Engineer: The target is a DUF6188 family protein from Gordonia: MTSITDRSQTISEVVIEPYRIVIRTDLDWTVVLEVYDAVRSGEGAVIPPDEVPSTLESLTGRSVDRMTVDHPGTLSLTLDDRSRIDIGSDPTGRYEAWSVVAPDGIRAVSMPDGEVAFWDPPPAPQ

The starting binder is a nanobody, numbered sequentially along its chain: QVQLVESGGGVVQTGDSLMLSCTVSGHTSDNYIGGWFRQTPRKQREFVAAILWSGGWLIYGNSVKGRFTVSRDNAKNMVYLRMNSLKPEDTAVYFCAVQTPLTGTVYREENYDYWGQGTQVTVSS

Folding the sequences together gives this model.
């Protein structure tokens, strides 16, 4: 388990687009879902892909207390009531499934091979 | 807003090297991803490589990993694709693309907001 952030932040907006779902927070973080065939509740129940957009929209106004990555390539959003949404990698291996972007840059990306690429804030440019 | 112009394409032999260039104009931020895609007449665009403009990381498509290198020149507003050990299968129109604002997701062509017109690379047997 790798922590992306432990800063609590409020989901300010969930935008449904033809090819992705974009979650924005009050701290200007962005979580993008491009493949959501492997989304689960923290209880392990699979959320059907056609229900993922409405499920995520219902989280608007809720606080996310933690964002973590578990193996293999699963992003976990832990909410203020300790419930969890788990977003898995692309089962077809073709695309990134999710990304997390902070105001200062990219933090994590689910790679098509099931790995997660992590970035710390870059050092000052030379 | 952002304009992209590719150059450097041509006809080469199997095993040759070639470098493509992409001039990025109208962009003023360190917050973009420059990408390369390629397309053959009967197929969808295939992701080739991407680079974060502010520096630090590179991503390659599996079919080109180890043979191609993406790089940038901040002073010239250029993104490059160096292609080594070229094969007939690399024959394609190569496109430069830019993602802004960033999502960090590079493999889908839909994630790129601006595209060049393409440059032909032909690798003969």
């Amino acid at each position: 388990m790798t922590s992306i952030t432990d800063r609590s932040q409020t989901i300010s907006e969930v935008v449904i687009e033809p090819y992705r779902i974009v979650i924005r927070t009050d701290l200007d973080w962005t979580v993008v879902l491009e493949v959501y065939d492997a989304v689960r509740s923290g209880e392990g129940a699979v959320i059907p892909p056609d229900e993922v957009p409405s499920t995520l929209e219902s989280l608007t106004g809720r606080s996310v207390d933690r964002m973590t990555v578990d193996h293999p390539g699963t992003l976990s959003l832990t909410l203020d009531d300790r419930s969890r949404i788990d977003i898995g990698s692309d089962p077809t291996g073709r695309y990134e499934a999710w990304s997390v972007v902070a105001p200062d840059g990219i933090r994590a990306v689910s790679m098509p091979d099931g790995e997660v690429a992590f970035w710390d804030p870059p050092p000052a440019p030379q | 807003q952002v304009q992209l112009v590719e150059s450097g394409g041509g006809v080469v032999q199997t095993g040759d090297s070639l470098m493509l260039s992409c001039t990025v104009s109208g962009h003023t931020s360190d917050n973009y991803i420059g990408g390369w895609f390629r397309q053959t007449p009967r197929k969808q665009r295939e992701f080739v490589a991407a680079i974060l403009w502010s520096g630090g990381w590179l991503i390659y498509g599996n079919s080109v990993k180890g043979r191609f290198t993406v790089s940038r020149d901040n002073a010239k507003n250029m993104v490059y694709l160096r292609m080594n050990s070229l094969k007939p299968e690399d024959t394609a129109v190569y496109f430069c693309a830019v993602q802004t604002p960033l999502t960090g997701t590079v493999y889908r062509e839909e994630n790129y907001d601006y595209w060049g017109q393409g440059t032909q690379v032909t690798v003969s047997s």

All structures and outcomes here are computed predictions, and none is a measurement.

The first step is W to L at position 57, in the binder's CDR2, where the tryptophan rests against the target's W119. What happens?

Analyst: Predicted binding is essentially unchanged, so the starting design stays. Leucine still meets W119 and may be hydrophobic enough for that contact, although the binder's Y107 loses its backbone hydrogen bond to target E96 and its contact with M111.

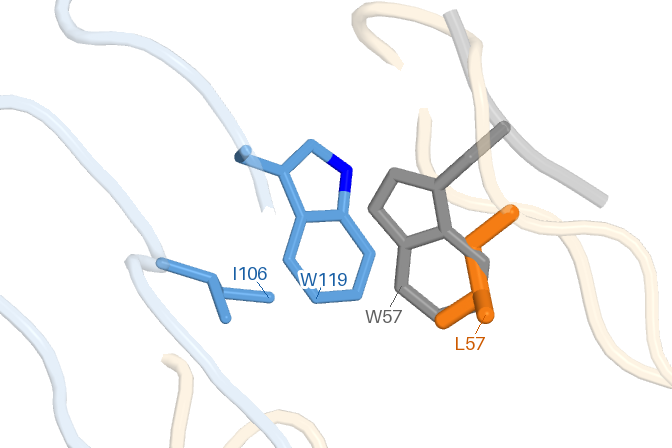
W to L at position 57 near target I106 and W119, with the old side chain gray, the new one orange and target residues blue. In every panel, a dashed line is a polar contact in that particular model; the text goes by what most predictions agree on, which may be fewer bonds.

Engineer: What about R to E at position 108, in CDR3? The arginine forms a salt bridge with target E34, hydrogen-bonds to its backbone and lies against Y95.

Analyst: Predicted affinity falls sharply, and the model finds no reliable way to dock the variant. Putting a negative charge beside E34 probably turns attraction into repulsion.

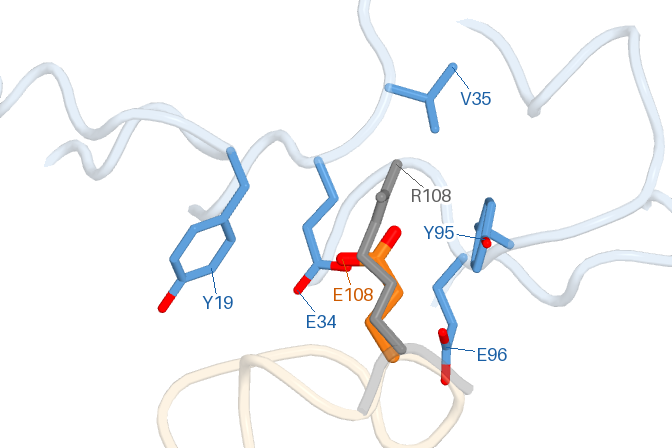
R to E at position 108, overlaid on the earlier pose, near target E34 and Y95.

Engineer: Next is T to Y at position 105. This CDR3 threonine hydrogen-bonds to target E34 and touches both E34 and E96.

Analyst: The calculation strongly disfavors it and leaves the binder's placement uncertain. Tyrosine's long ring may not fit between those glutamates.

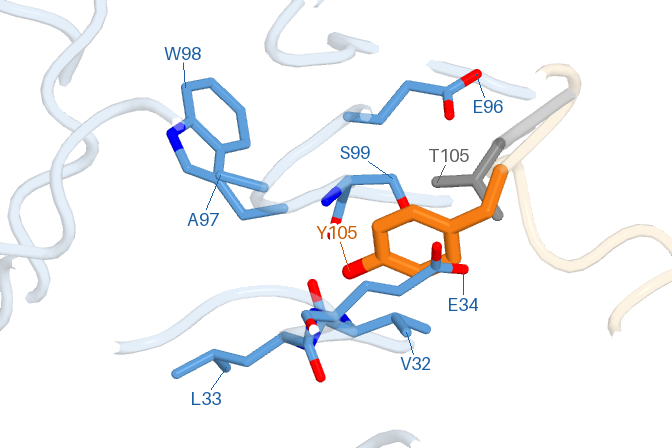
T to Y at position 105, overlaid on the earlier pose, near target E34, E96 and W98.

Engineer: Take T to S at position 103 with N to K at position 111, both in CDR3. T103 touches target V32 and makes a backbone hydrogen bond to S99, while N111 hydrogen-bonds to E34.

Analyst: The pair scores far below the starting design, with no dependable complex. Serine lacks threonine's methyl group and lysine may be too long to replace asparagine's bond, but either could be responsible.

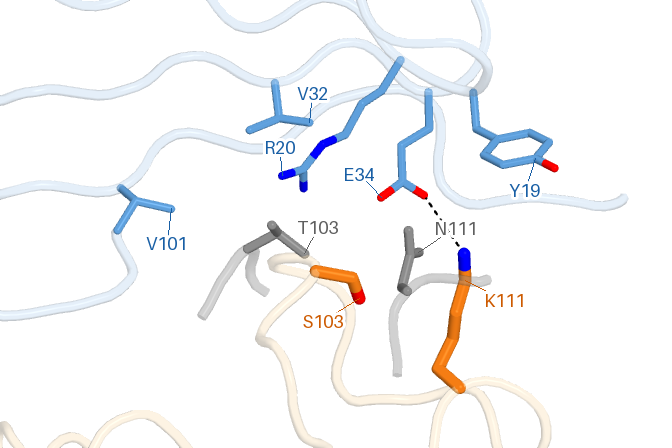
T to S at position 103 and N to K at position 111, near target V32 and E34.

Engineer: And V to T at position 106 with Y to F at position 107? Both CDR3 residues hydrogen-bond through their backbones to target E96, and Y107 also contacts E96, M111 and P112.

Analyst: Predicted binding is improved, making this the best design so far. Both backbone bonds remain, T106 adds a side-chain hydrogen bond to E96, and F107 sits against Y95, E96 and P112. A hydroxyl plausibly suits the glutamate and a plain ring the neighboring loops, though their contributions cannot be separated.

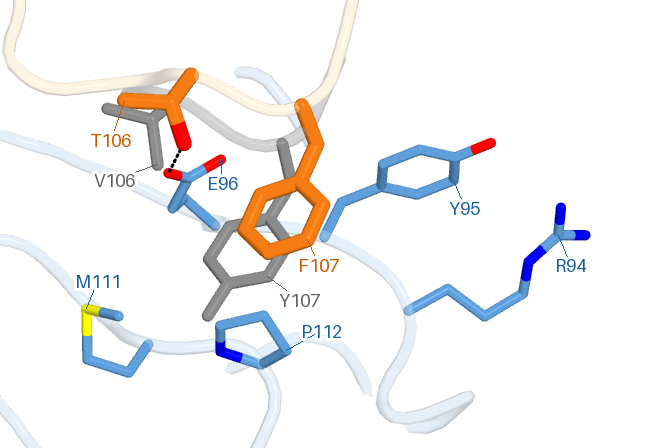
V to T at position 106 and Y to F at position 107, near target Y95, E96 and P112.

Engineer: On that design, how does R to K at position 108 fare? The arginine now touches target Y19 and Y95, and keeps its salt bridge and hydrogen bond to E34.

Analyst: By the model, it is much less likely to bind, and no convincing arrangement emerges. Positive charge alone seems insufficient. Arginine's flat guanidinium group offers reach and hydrogen-bond geometry that lysine lacks.

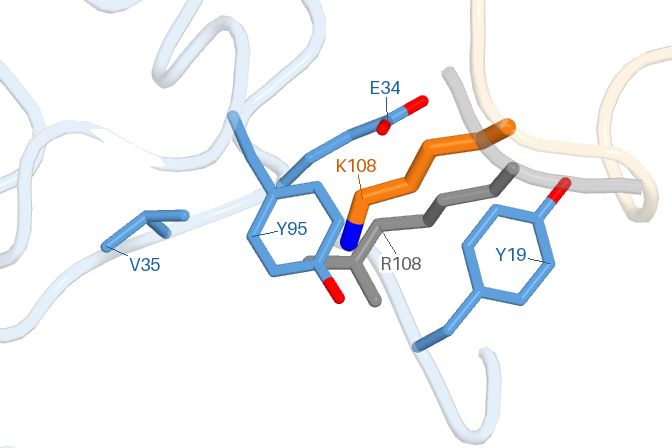
R to K at position 108, overlaid on the earlier pose, near target Y19, E34 and Y95.

Engineer: Consider G to F at position 104 with T to Y at position 106. The CDR3 glycine only grazes target E96, I106 and V109, and the threonine hydrogen-bonds to E96.

Analyst: Predicted affinity drops steeply, and the docking is unreliable. The rings may crowd a closely fitting loop, and the threonine hydroxyl is gone too.

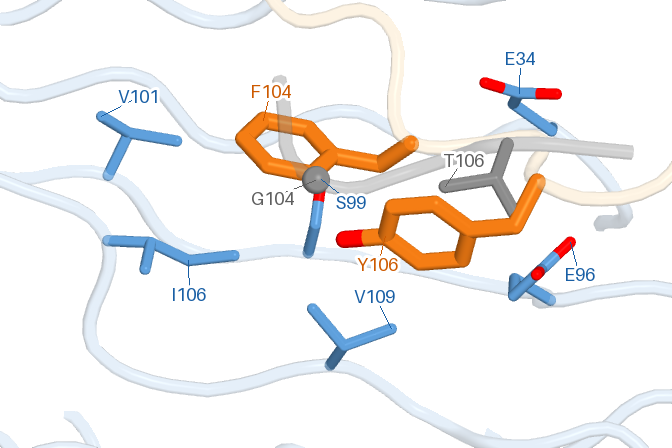
G to F at position 104 and T to Y at position 106, near target E96, I106 and V109.

Engineer: What of T to H at position 105, where threonine sits against target E34 and E96 and hydrogen-bonds to E34?

Analyst: This is strongly favored by the calculation and becomes the best design so far. Histidine contacts the target's V32, E34, E96, W98 and S99, and hydrogen-bonds to E34, S99 and the E96 backbone. Its compact ring, able to donate and accept hydrogen bonds, seems to fill a polar pocket that tyrosine overfills.

Elsewhere, the binder's W57 gains contact with target V109, and R108 settles against E34. The backbone hydrogen bond from F107 to E96 is lost, as is R108's bond to the E34 backbone.

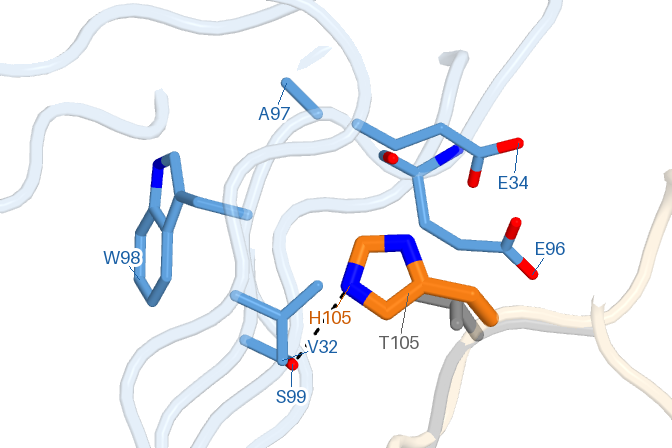
T to H at position 105, among target V32, E34, E96, W98 and S99.

Engineer: With H105 in place, take W to F at position 57. The tryptophan now covers target V109, M111 and W119.

Analyst: Predicted binding is reduced, so tryptophan stays. Phenylalanine reaches the same residues, and the binder's I59 picks up M111, so the contacts do not explain the decline.

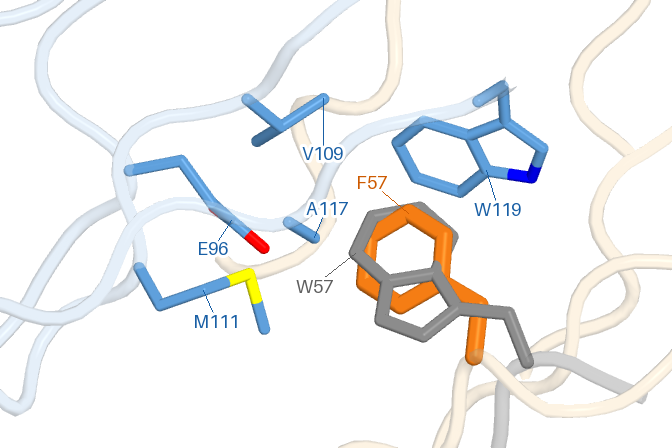
W to F at position 57, near target V109, M111 and W119.

Engineer: How about R to V at position 108 with N to H at position 111? R108 bridges to target E34 and touches Y95, while N111 now just brushes E34.

Analyst: That scores far below the best design so far. The binder shifts, and neither new residue keeps a stable contact. H105 loses its hydrogen bond to target E34 and its contact with W98, and L102 leaves target I106. The missing salt bridge is a plausible cause, though position 111 may contribute.

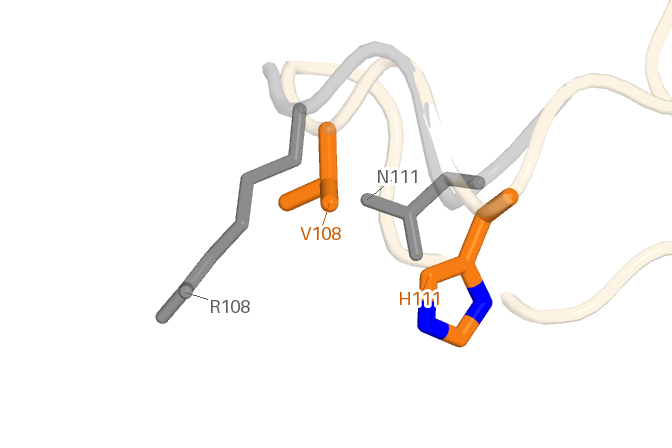
R to V at position 108 and N to H at position 111, with the old binder overlaid on the new pose.

Engineer: Then L to F at position 52 with G to L at position 104? L52, in CDR2, leans on target W119, and G104 lies lightly against E96, I106 and V109.

Analyst: The model rates this much less likely to bind and cannot place it with confidence. Both substitutions add bulk, and either might push the surfaces apart.

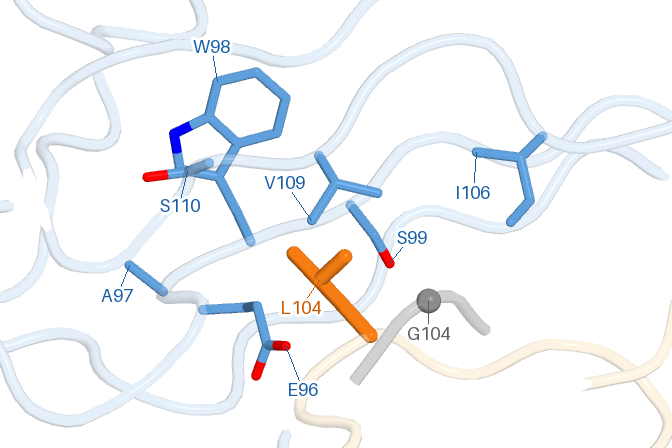
G to L at position 104, overlaid on the earlier pose, near target E96, I106 and V109.

Engineer: What does R to E at position 108 do in the H105 design, where arginine still pairs with target E34 and touches Y95?

Analyst: Predicted affinity again falls a long way. The binder moves, and E108 makes a backbone hydrogen bond to target E96 while bringing like charges together. The binder's I33 and A50 now meet W119, which L52 leaves, and W57 loses V109 and M111. Evidently H105 cannot offset the reversed charge.

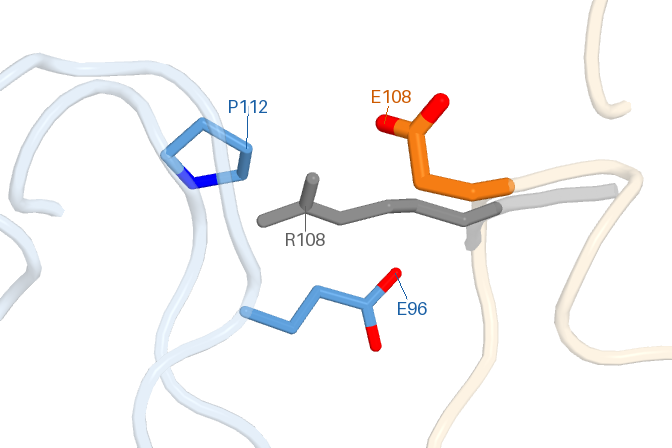
R to E at position 108, with the old binder overlaid on the new pose, near target E96 and P112.

Engineer: Next comes L to V at position 102 with R to L at position 108. L102, in CDR3, touches target I106, and R108 holds E34 and Y95.

Analyst: The combination is heavily disfavored by the calculation, with no trustworthy structure. Leucine cannot form a salt bridge, which fits the other results at 108. The valine's effect is unknown.

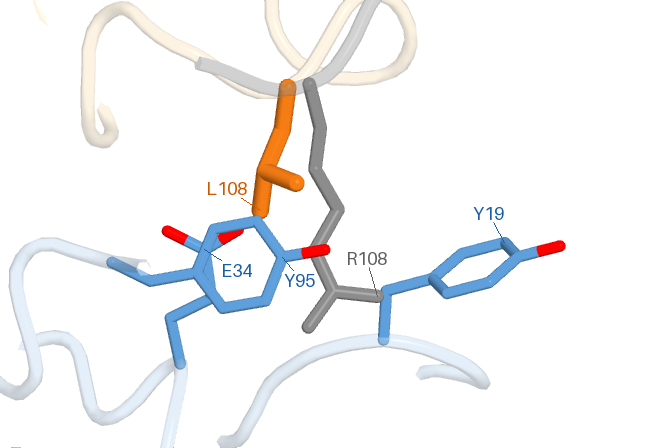
R to L at position 108, overlaid on the earlier pose, near target E34 and Y95.

Engineer: Suppose we combine W to F at position 57 with F to Y at position 107. W57 covers target V109, M111 and W119, and F107 meets Y95, E96 and P112.

Analyst: Predicted binding is greatly reduced. F57 exchanges V109 for A117, Y107 lacks the P112 contact, and the binder's T103 leaves target V32. Since F57 alone costs less, the added hydroxyl at 107 probably hurts in this setting.

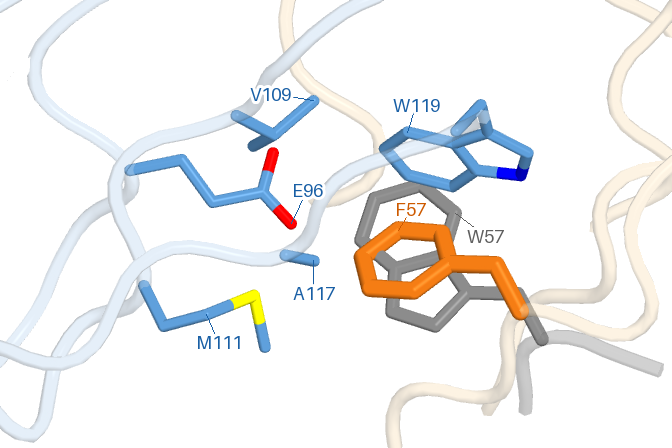
W to F at position 57, near target V109, M111, A117 and W119.

Engineer: And G to K at position 104 by itself, where glycine skims target E96, I106 and V109?

Analyst: It scores far below the best design so far, and its position on the target is unresolved. Even with a glutamate nearby, lysine is not accommodated. As with phenylalanine and leucine, there may be no room, or the loop may need glycine's flexibility.

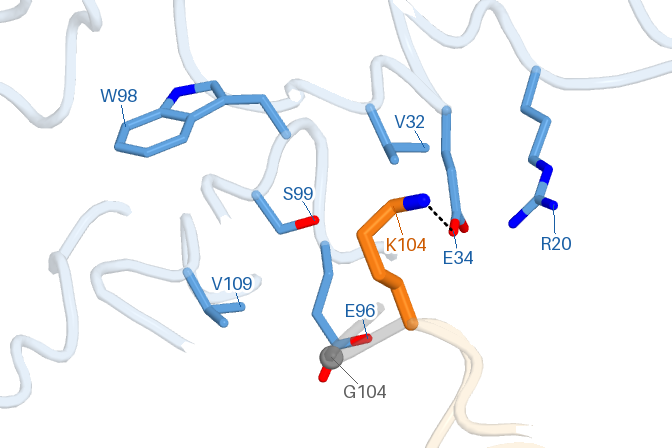
G to K at position 104, near target E34, E96 and V109.

Engineer: What about T to Q at position 103 with N to R at position 111? T103 contacts target V32 and bonds through its backbone to S99, and N111 is marginally touching E34.

Analyst: Predicted affinity falls markedly, without a credible docked structure. These longer side chains may fit poorly, but neither is tested alone.

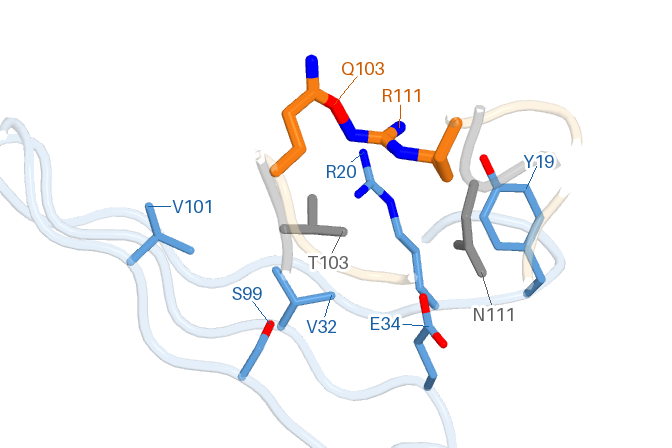
T to Q at position 103 and N to R at position 111, near target V32, E34 and S99.

Engineer: Take E to W at position 110, a CDR3 glutamate lying against target Y19.

Analyst: The calculation favors it, and it is carried forward as the best design so far. Tryptophan contacts the same Y19. Its broad ring probably suits the tyrosine better, and removing a negative charge near target E34 may help.

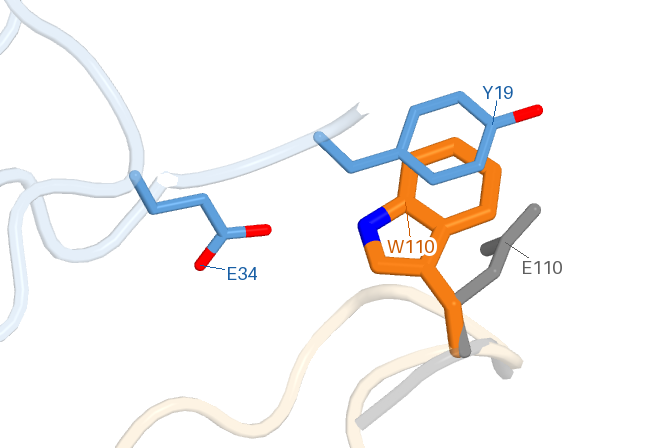
E to W at position 110, near target Y19 and E34.

Engineer: From there, how does W to L at position 57 fare with R to K at position 108? W57 spans target V109, M111 and W119, and R108 touches Y95 and bridges to E34.

Analyst: By the model, the pair is far less likely to bind. L57 keeps only W119, with the binder's I59 picking up M111. K108 touches E34 and Y95 but forms no salt bridge. Lysine alone is already costly in an earlier design, and leucine may now matter because tryptophan covers more than it does at the start.

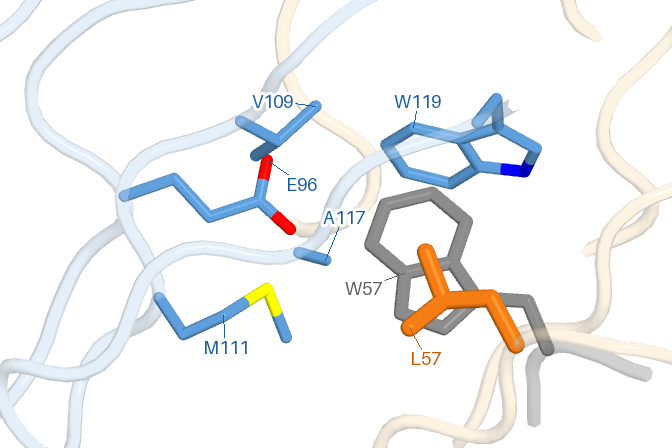
W to L at position 57, near target V109, M111 and W119.

Engineer: Which design is best overall?

Analyst: The one carrying H105, T106, F107 and W110, whose predicted binding is greatly improved over the start, with a confidently modelled interface: QVQLVESGGGVVQTGDSLMLSCTVSGHTSDNYIGGWFRQTPRKQREFVAAILWSGGWLIYGNSVKGRFTVSRDNAKNMVYLRMNSLKPEDTAVYFCAVQTPLTGHTFREWNYDYWGQGTQVTVSS

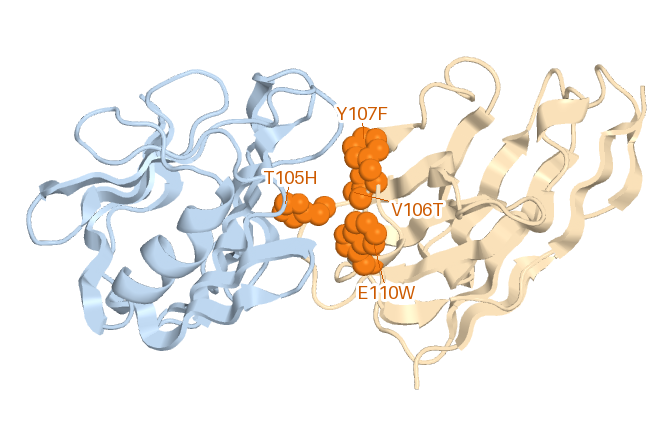
The whole final complex, with the target pale blue, the binder pale orange and side chains that differ from the start as orange spheres.

Engineer: So what does this target want from a binder?

Analyst: The predictions favor a CDR3 fitted closely around the target's acidic loop residues, E34 and E96. They call for histidine at 105, hydrogen-bonding to both and to S99, and arginine at 108 for the E34 salt bridge. A small hydroxyl side chain at 106, facing E96, is favored together with phenylalanine at 107, against Y95 and P112.

Around that center, the model prefers tryptophan at 110 against target Y19, and at 57 over V109, M111 and W119. The binder's L52, L102, T103 and N111 supply supporting contacts, although they are only changed in pairs, so their individual needs remain uncertain.

The predictions argue against replacing G104 with a large residue, putting tyrosine at 105, or exchanging R108 for an acidic or hydrophobic residue, or even for lysine.